The target was a NifU family protein from Actinomycetes, possibly a single domain of it.

Target sequence: MSGQQIVLEELERALETIRPRLRGHAGDMTAEIAAPGVVAVTFEGACETCPAMAVTYAGLVRTELLAVAGVQTVKASQVHASGRSLNRIAKALGGRVVDVESPAPEAQRS

Starting minibinder sequence: SSAAMRRLFRRVARLYLLQGDFRRSVRLARRLLRRFRIPRRVRRSFRRYRHREGAFRHFLAPMLEFVLNQ

Folding the sequences together gives this model.
């Protein structure tokens, strides 16, 4: 096996940190392991459509989940901000940035 | 200066999002709004949401947008 598997106890601990912050905000979230190293997040309730979703995601949710051993990627289809916008938000808030996928110089096609 | 505003806003946001300290976050945001010229729309969102812990993120979003655009 290559790569570390997601440590479920750490994932659950991260969710215990995240969820109280969301419940006071009339929302919640679910998380699932969508693939090796990949956590997919679904926001529930009012957070789903609110303008603050990108801030909450980049500043709290993604940052906490990326700290979990074995998590390499966090995805949230409901968050429509670009990867670069999310990184600007995360950086401004002192959270984690992720690599926006750039083609390797040799692999770039367009 | 723009850097001082960004540093202060980061403290506001981290108090709220990571430390769960709503009261200090609101107090610090009020200081930020006094020290710097902030658009009227953003000041209104602070006045609207500063009393509700769950809703305060609706202030953080437009404030962050302003910070990112200077």
């Amino acid at each position: 096996m290559s790569g570390q598997q997601i440590v479920l106890e750490e994932l659950e601990r991260a969710l215990e940190t995240i969820r109280p912050r969301l419940r006071g905000h009339a929302g919640d979230m679910t998380a699932e392991i969508a693939a090796p190293g990949v956590v997919a997040v679904t926001f529930e309730g009012a957070c789903e459509t609110c303008p603050a979703m990108a801030v909450t995601y980049a500043g709290l949710v993604r940052t906490e989940l990326l700290a979990v051993a074995g998590v390499q990627t966090v995805k949230a289809s409901q968050v429509h901000a670009s990867g670069r916008s999310l990184n600007r938000i995360a950086k401004a808030l002192g959270g984690r940035v992720v690599d926006v996928e750039s083609p390797a110089p040799e692999a770039q096609r367009s | 200066s723009s850097a001082a505003m960004r540093r202060l806003f980061r403290r506001v946001a981290r108090l709220y999002l990571l430390q769960g300290d709503f009261r200090r976050s609101v107090r610090l945001a009020r200081r930020l709004l006094r020290r710097f010229r902030i658009p009227r729309r953003v000041r209104r969102s602070f006045r609207r949401y500063r009393h509700r812990e769950g809703a305060f993120r609706h202030f953080l979003a437009p404030m962050l947008e302003f910070v990112l655009n200077q």

Every structure and every effect on binding described here was computed, and none was measured.

## Candidate 1: A61G+L64F

In the binder's fourth helix, Ala61 packed against target Ala52 and Leu64 against target Ile89. Upon A61G+L64F, the complex was predicted to form less readily, and the starting design remained the current lead. The variant had no reliable bound position. Glycine may have loosened the helix, or phenylalanine may have crowded Ile89.

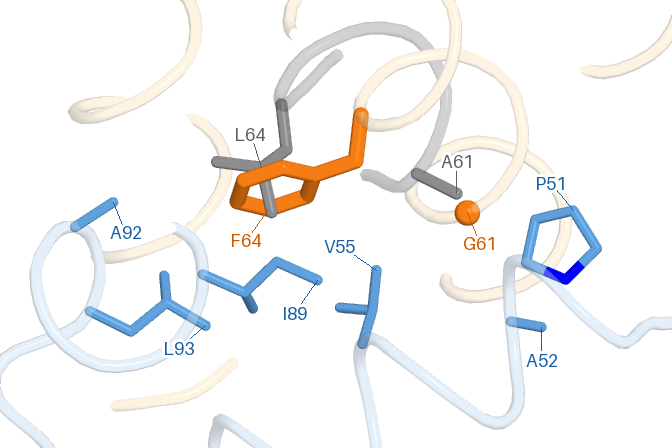
L64F and A61G near target Ala52 and Ile89, with old side chains gray, new ones orange and target residues blue. In every panel, a dashed line is a polar contact in that particular model; the discussion ignores those that don't recur across predictions.

## Candidate 2: L18I+H58N

Binder Leu18, in the first helix, made a backbone hydrogen bond to target Arg21 and packed on target Leu60, while binder His58 lay against target Cys50. With L18I+H58N, predicted affinity climbed, and this became the current lead. Ile18 kept only the hydrogen bond, and Asn58 just grazed target Ala52. Binder Phe9 now packed on target Leu93, whose backbone lost its bond to binder Arg14. These contacts did not clearly explain the gain.

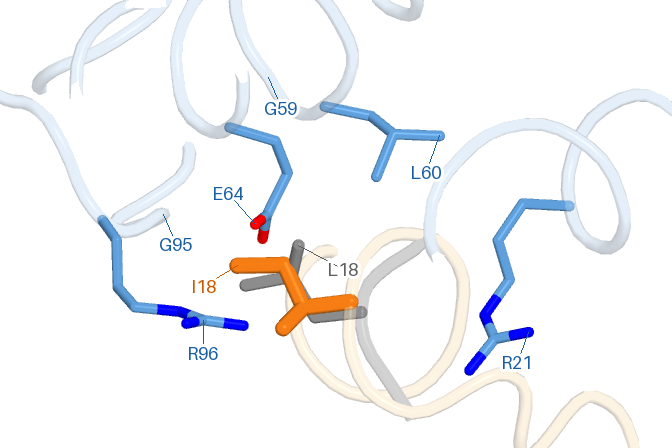
L18I with target Arg21, Gly59 and Leu60.

## Candidate 3: L17F+E65M

Binder Leu17 rested on target Gly59, and binder Glu65 brushed target Pro51. The L17F+E65M variant was expected to bind far more weakly than the current lead and was set aside. It could not be placed with confidence. Glycine lets a neighboring helix approach closely, so a rigid ring may not have fitted there, although Met65 could have contributed.

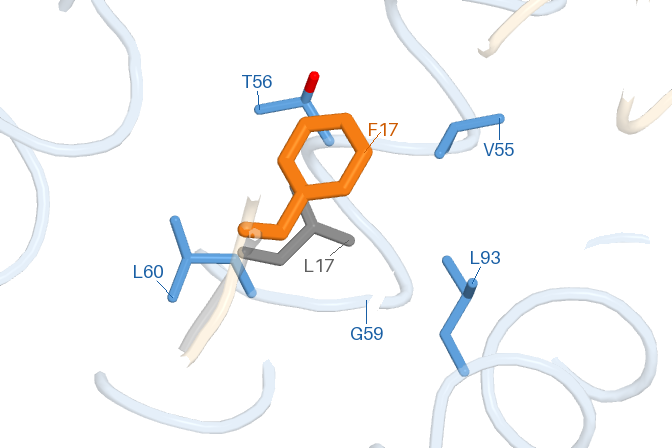
L17F with target Thr56, Gly59 and Leu60.

## Candidate 4: F9Y+L17F

Both mutations lay in the binder's first helix, where Phe9 packed on target Leu93 and Leu17 on target Gly59. After F9Y+L17F, modelled binding was much looser, and the current lead stood. Again no dependable complex emerged. Phe17 was the common suspect, though tyrosine's hydroxyl might also have been unwelcome beside the nonpolar Leu93.

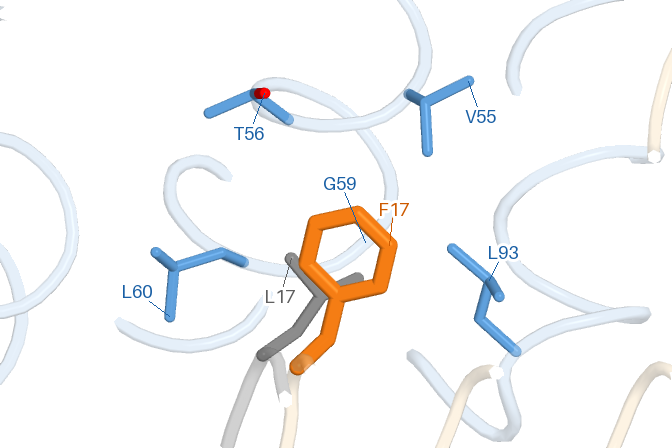
L17F with target Val55, Gly59 and Leu93.

## Candidate 5: G20L+L60A

Gly20, in a binder loop, lightly touched target Arg21, and binder Leu60 did the same at target Val55. The computed change in binding for G20L+L60A was a large decrease, so neither was kept. The binder's placement became uncertain. The loop may have needed glycine's backbone freedom, and alanine may have left a gap in the hydrophobic face of the fourth helix.

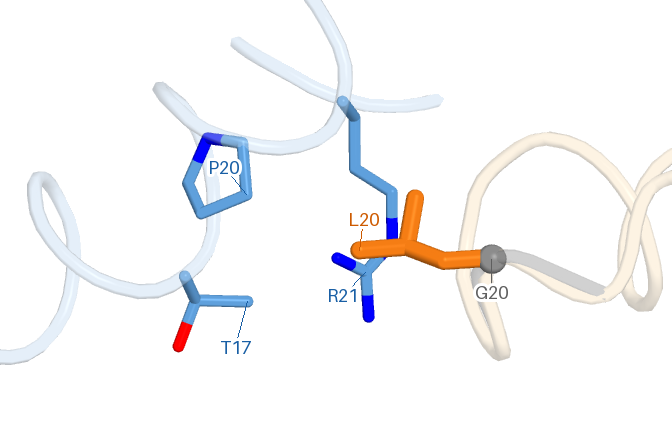
G20L, laid onto the earlier design's pose, with target Thr17, Pro20 and Arg21.

## Candidate 6: R14K+R52L

Binder Arg14 skimmed target Leu93 and Gly94, while Arg52, in a binder loop, had no lasting contact with the target. R14K+R52L left the design a much weaker predicted binder, and it was dropped. Lys14 made the same light contacts and Leu52 stayed clear, but binder Leu17 came off target Gly59. The first helix may have shifted, though so little change hardly accounted for so large a loss.

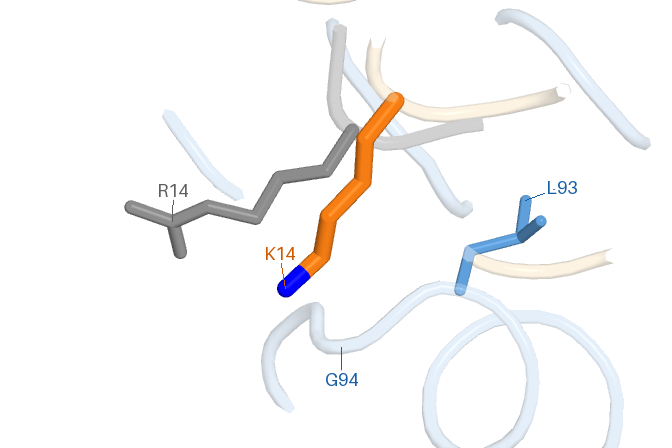
R14K with target Leu93 and Gly94.

## Candidate 7: R57L+A61Y

In the current lead, binder Arg57 hydrogen bonded to target Thr56, and binder Ala61 sat against target Pro51. Upon R57L+A61Y, the complex was computed to form far less readily, and the pair was discarded. No convincing binding mode remained. Leucine's side chain cannot hydrogen bond, and tyrosine probably needed more room than alanine's site offered.

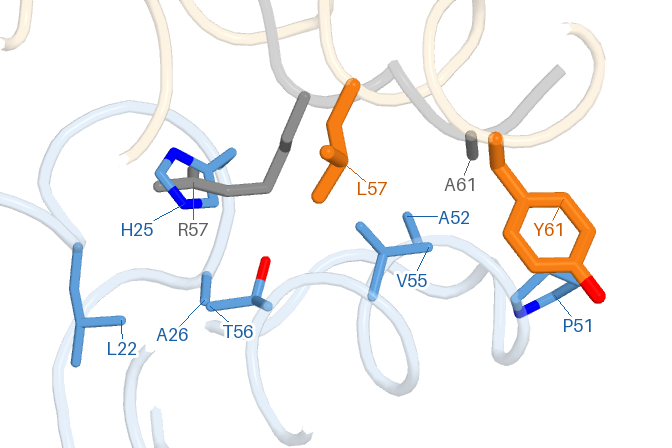
R57L and A61Y with target His25, Pro51 and Thr56.

## Candidate 8: A13D+R57K

Binder Ala13 lay just within reach of target Leu93, and binder Arg57 held its bond to target Thr56. Where A13D+R57K was made, predicted affinity fell steeply, leaving the current lead unchanged. The binder found no well-defined position. Burying aspartate's charge beside a leucine would be costly, and lysine, though still positive, lacks arginine's reach and spread of hydrogen bond donors.

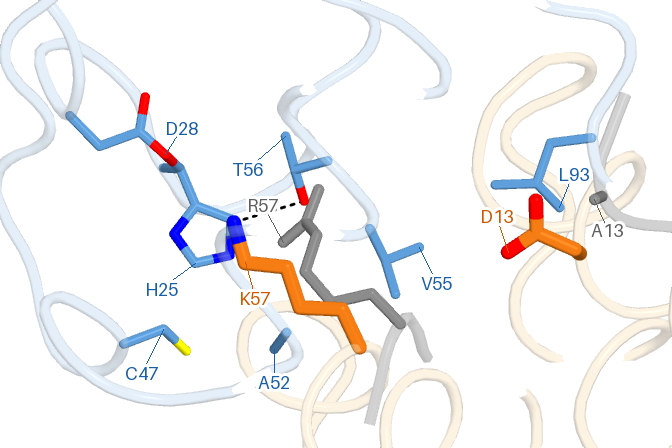
R57K and A13D with target His25, Thr56 and Leu93.

## Candidate 9: L60Y+E65R

Binder Leu60 and Glu65 made only glancing contact with target Val55 and Pro51, respectively. The L60Y+E65R variant was predicted to bind far more weakly than the current lead and went no further. Its docking was unresolved. Since alanine at binder position 60 had fared similarly, the site may have needed a medium-sized aliphatic residue, but the charge reversal at 65 confounded that reading.

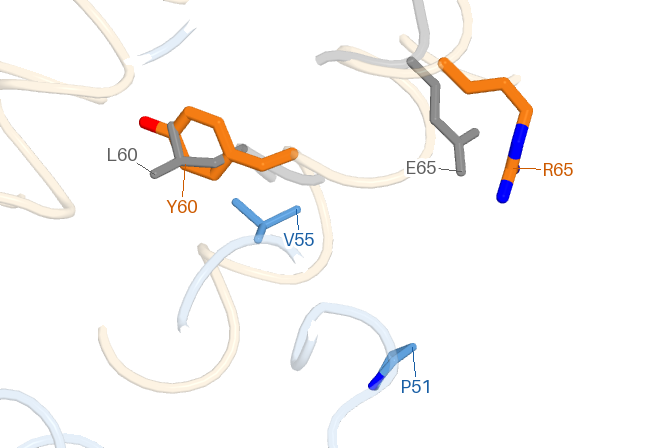
L60Y and E65R with target Pro51 and Val55.

## Candidate 10: I18M+R57H

Binder Ile18 bonded through its backbone to target Arg21, and binder Arg57 bonded to target Thr56. After I18M+R57H, the binder was expected to hold more loosely, so neither mutation was retained. Met18 kept the backbone bond and packed on target Leu60, and binder Arg14 regained its bond to the target Leu93 backbone. His57 hydrogen bonded to target His25 and packed on it and Ala52, but no longer bonded to Thr56. That loss may have outweighed the additions.

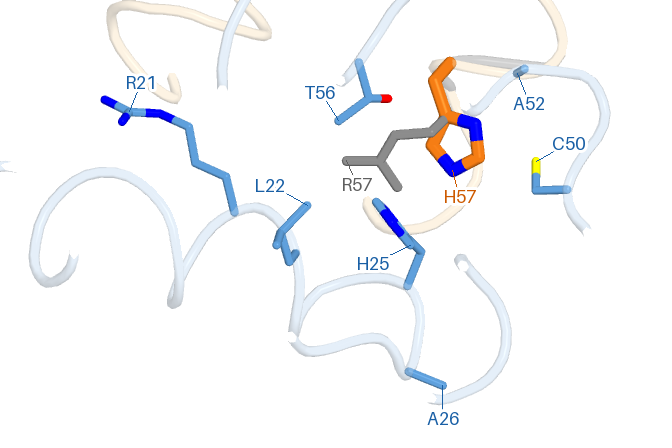
R57H with target His25, Ala52 and Thr56.

## Candidate 11: L17S+L64A

Binder Leu17 covered target Gly59, and binder Leu64 packed on target Ile89. For L17S+L64A, the modelled effect on binding was a large decrease, and the current lead stayed. No trustworthy arrangement was found. Shrinking both leucines presumably stripped nonpolar surface from both contacting helices. With larger residues also faring poorly, these sites seemed sensitive to shape.

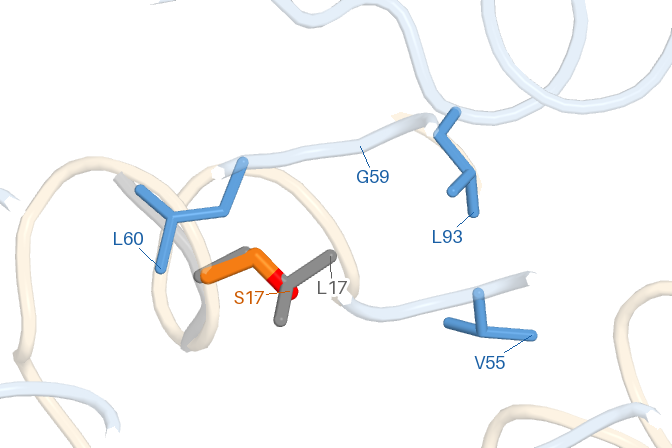
L17S, laid onto the earlier design's pose, with target Gly59, Leu60 and Leu93.

## Candidate 12: R52L+A61W

Binder Arg52 had no steady target partner, whereas binder Ala61 packed on target Pro51. R52L+A61W left the design a weaker binder in the prediction and was not adopted. Trp61 spread across target Pro51, Ala52 and Val55, while Leu52 stayed off the interface. A large ring could therefore be accommodated, perhaps with some strain. Alternatively, exposing leucine in the loop may have carried the cost, as R52L had also featured in candidate 6.

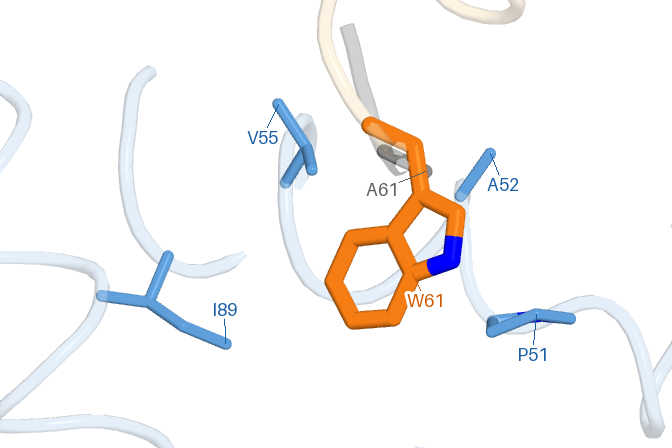
A61W with target Pro51, Ala52 and Val55.

## Candidate 13: R57Y+L64M

Binder Arg57 supplied the hydrogen bond to target Thr56, and binder Leu64 the packing on target Ile89. Upon R57Y+L64M, the complex was predicted to form much less readily, and the current lead was kept. The binder's location was again in doubt. Tyrosine probably could not reproduce arginine's bonding geometry, and flexible methionine may have fitted Ile89 less snugly than branched leucine.

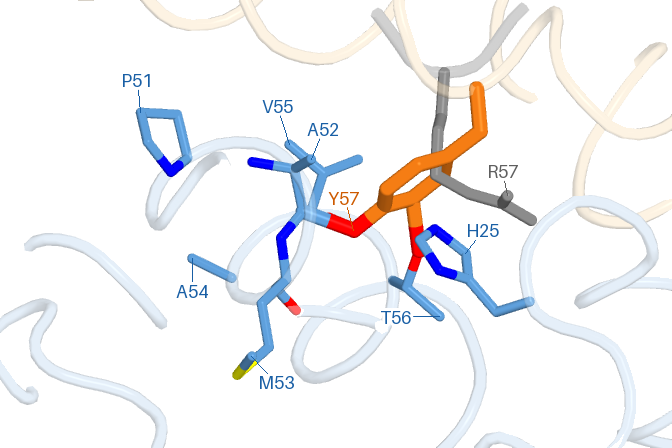
R57Y with target His25, Ala52 and Thr56.

## Candidate 14: R52Q+G54A

Binder Arg52 lay off the interface, and Gly54, early in the binder's fourth helix, brushed target His25. With R52Q+G54A, computed affinity rose, and the variant became the current lead. Ala54 packed on His25 and formed a backbone-to-backbone hydrogen bond with target Gly24. Alanine favors a helix more than glycine does, so it plausibly steadied this segment while adding a small contact. Gln52 made no steady contact, though an indirect contribution remained possible.

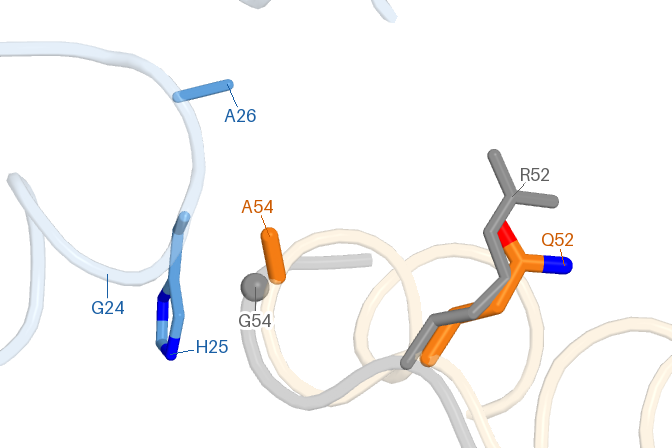
G54A and R52Q with target Gly24, His25 and Ala26.

## Candidate 15: E65R+L68F

Binder Glu65 now had no persistent target contact, while binder Leu68 packed on target Arg88 and bonded to it through its own backbone. The E65R+L68F variant was expected to bind far more weakly than the current lead and was rejected. It lacked a credible bound position. Phenylalanine may have pushed the helix end away from Arg88, or the added positive charge may have been unfavorable.

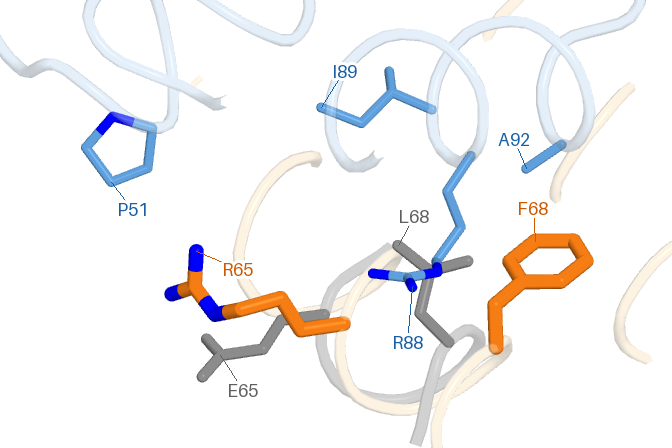
L68F and E65R with target Pro51, Arg88 and Ile89.

## Candidate 16: I18L+E65R

In the current lead, binder Ile18 packed on target Leu60 and kept its backbone bond to target Arg21, and binder Glu65 remained free. After I18L+E65R, predicted binding was tighter, and both mutations were carried forward. The restored Leu18 kept those contacts and also reached target Thr63 and Glu64. Binder Leu17 gained packing on target Leu60 and Leu93, and binder Arg14 on target Gly94. Binder Arg10 lost its packing on target Leu93 and its bonds to the backbone of Lys91 and Ala92.

Leucine, which branches farther from the backbone than isoleucine, may have seated the first helix better in this background, although candidate 2 had improved with the opposite swap. Arg65 made no steady contact. Its tolerance here suggested that L60Y and L68F had been the liabilities in candidates 9 and 15.

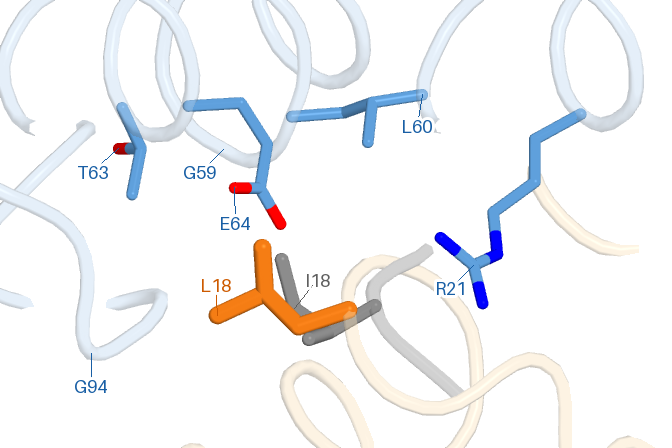
I18L with target Arg21, Leu60, Thr63 and Glu64.

## The best design and the target's preferences

Candidate 16 was the best overall, with a confidently modelled interface and far better predicted binding than the start. Its net mutations were R52Q+G54A+H58N+E65R.

Final sequence: SSAAMRRLFRRVARLYLLQGDFRRSVRLARRLLRRFRIPRRVRRSFRRYRHQEAAFRNFLAPMLRFVLNQ

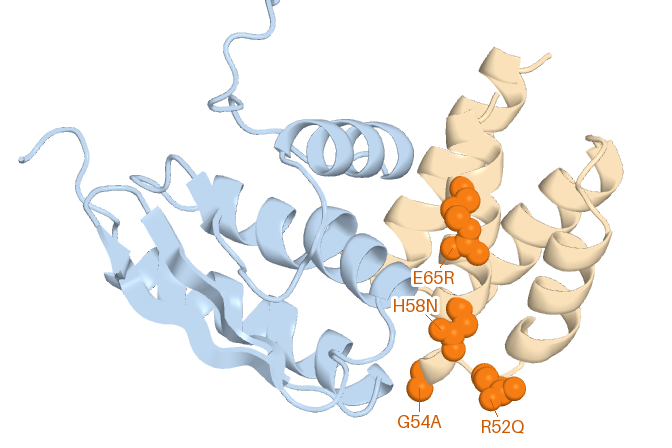
The whole final complex, with the target pale blue, the binder pale orange and side chains that differ from the start as orange spheres.

Because mutations came in pairs, individual preferences remained inferences. The predictions favored a close-fitting nonpolar face on the binder's first and fourth helices. In the first, Leu17 and Leu18 covered the target helix from Gly59 to Glu64, while Phe9 and Ala13 met target Leu93. In the fourth, Leu60 lay on target Val55, Ala61 on target Pro51, Leu64 on target Ile89 and Leu93, and Leu68 on target Arg88.

Among polar contacts, the predictions favored arginine at binder position 57, which finally bonded to target His25, Thr56 and the backbone of Arg21, and at 14, which bonded to the target Gly94 backbone. They also favored alanine at 54 against target Gly24 and His25, and tolerated polar residues at 52, 58 and 65. They disfavored designs that replaced Arg57, put aspartate beside target Leu93, shrank the packing leucines, or introduced aromatic rings at binder positions 17, 60, 61, 64 or 68.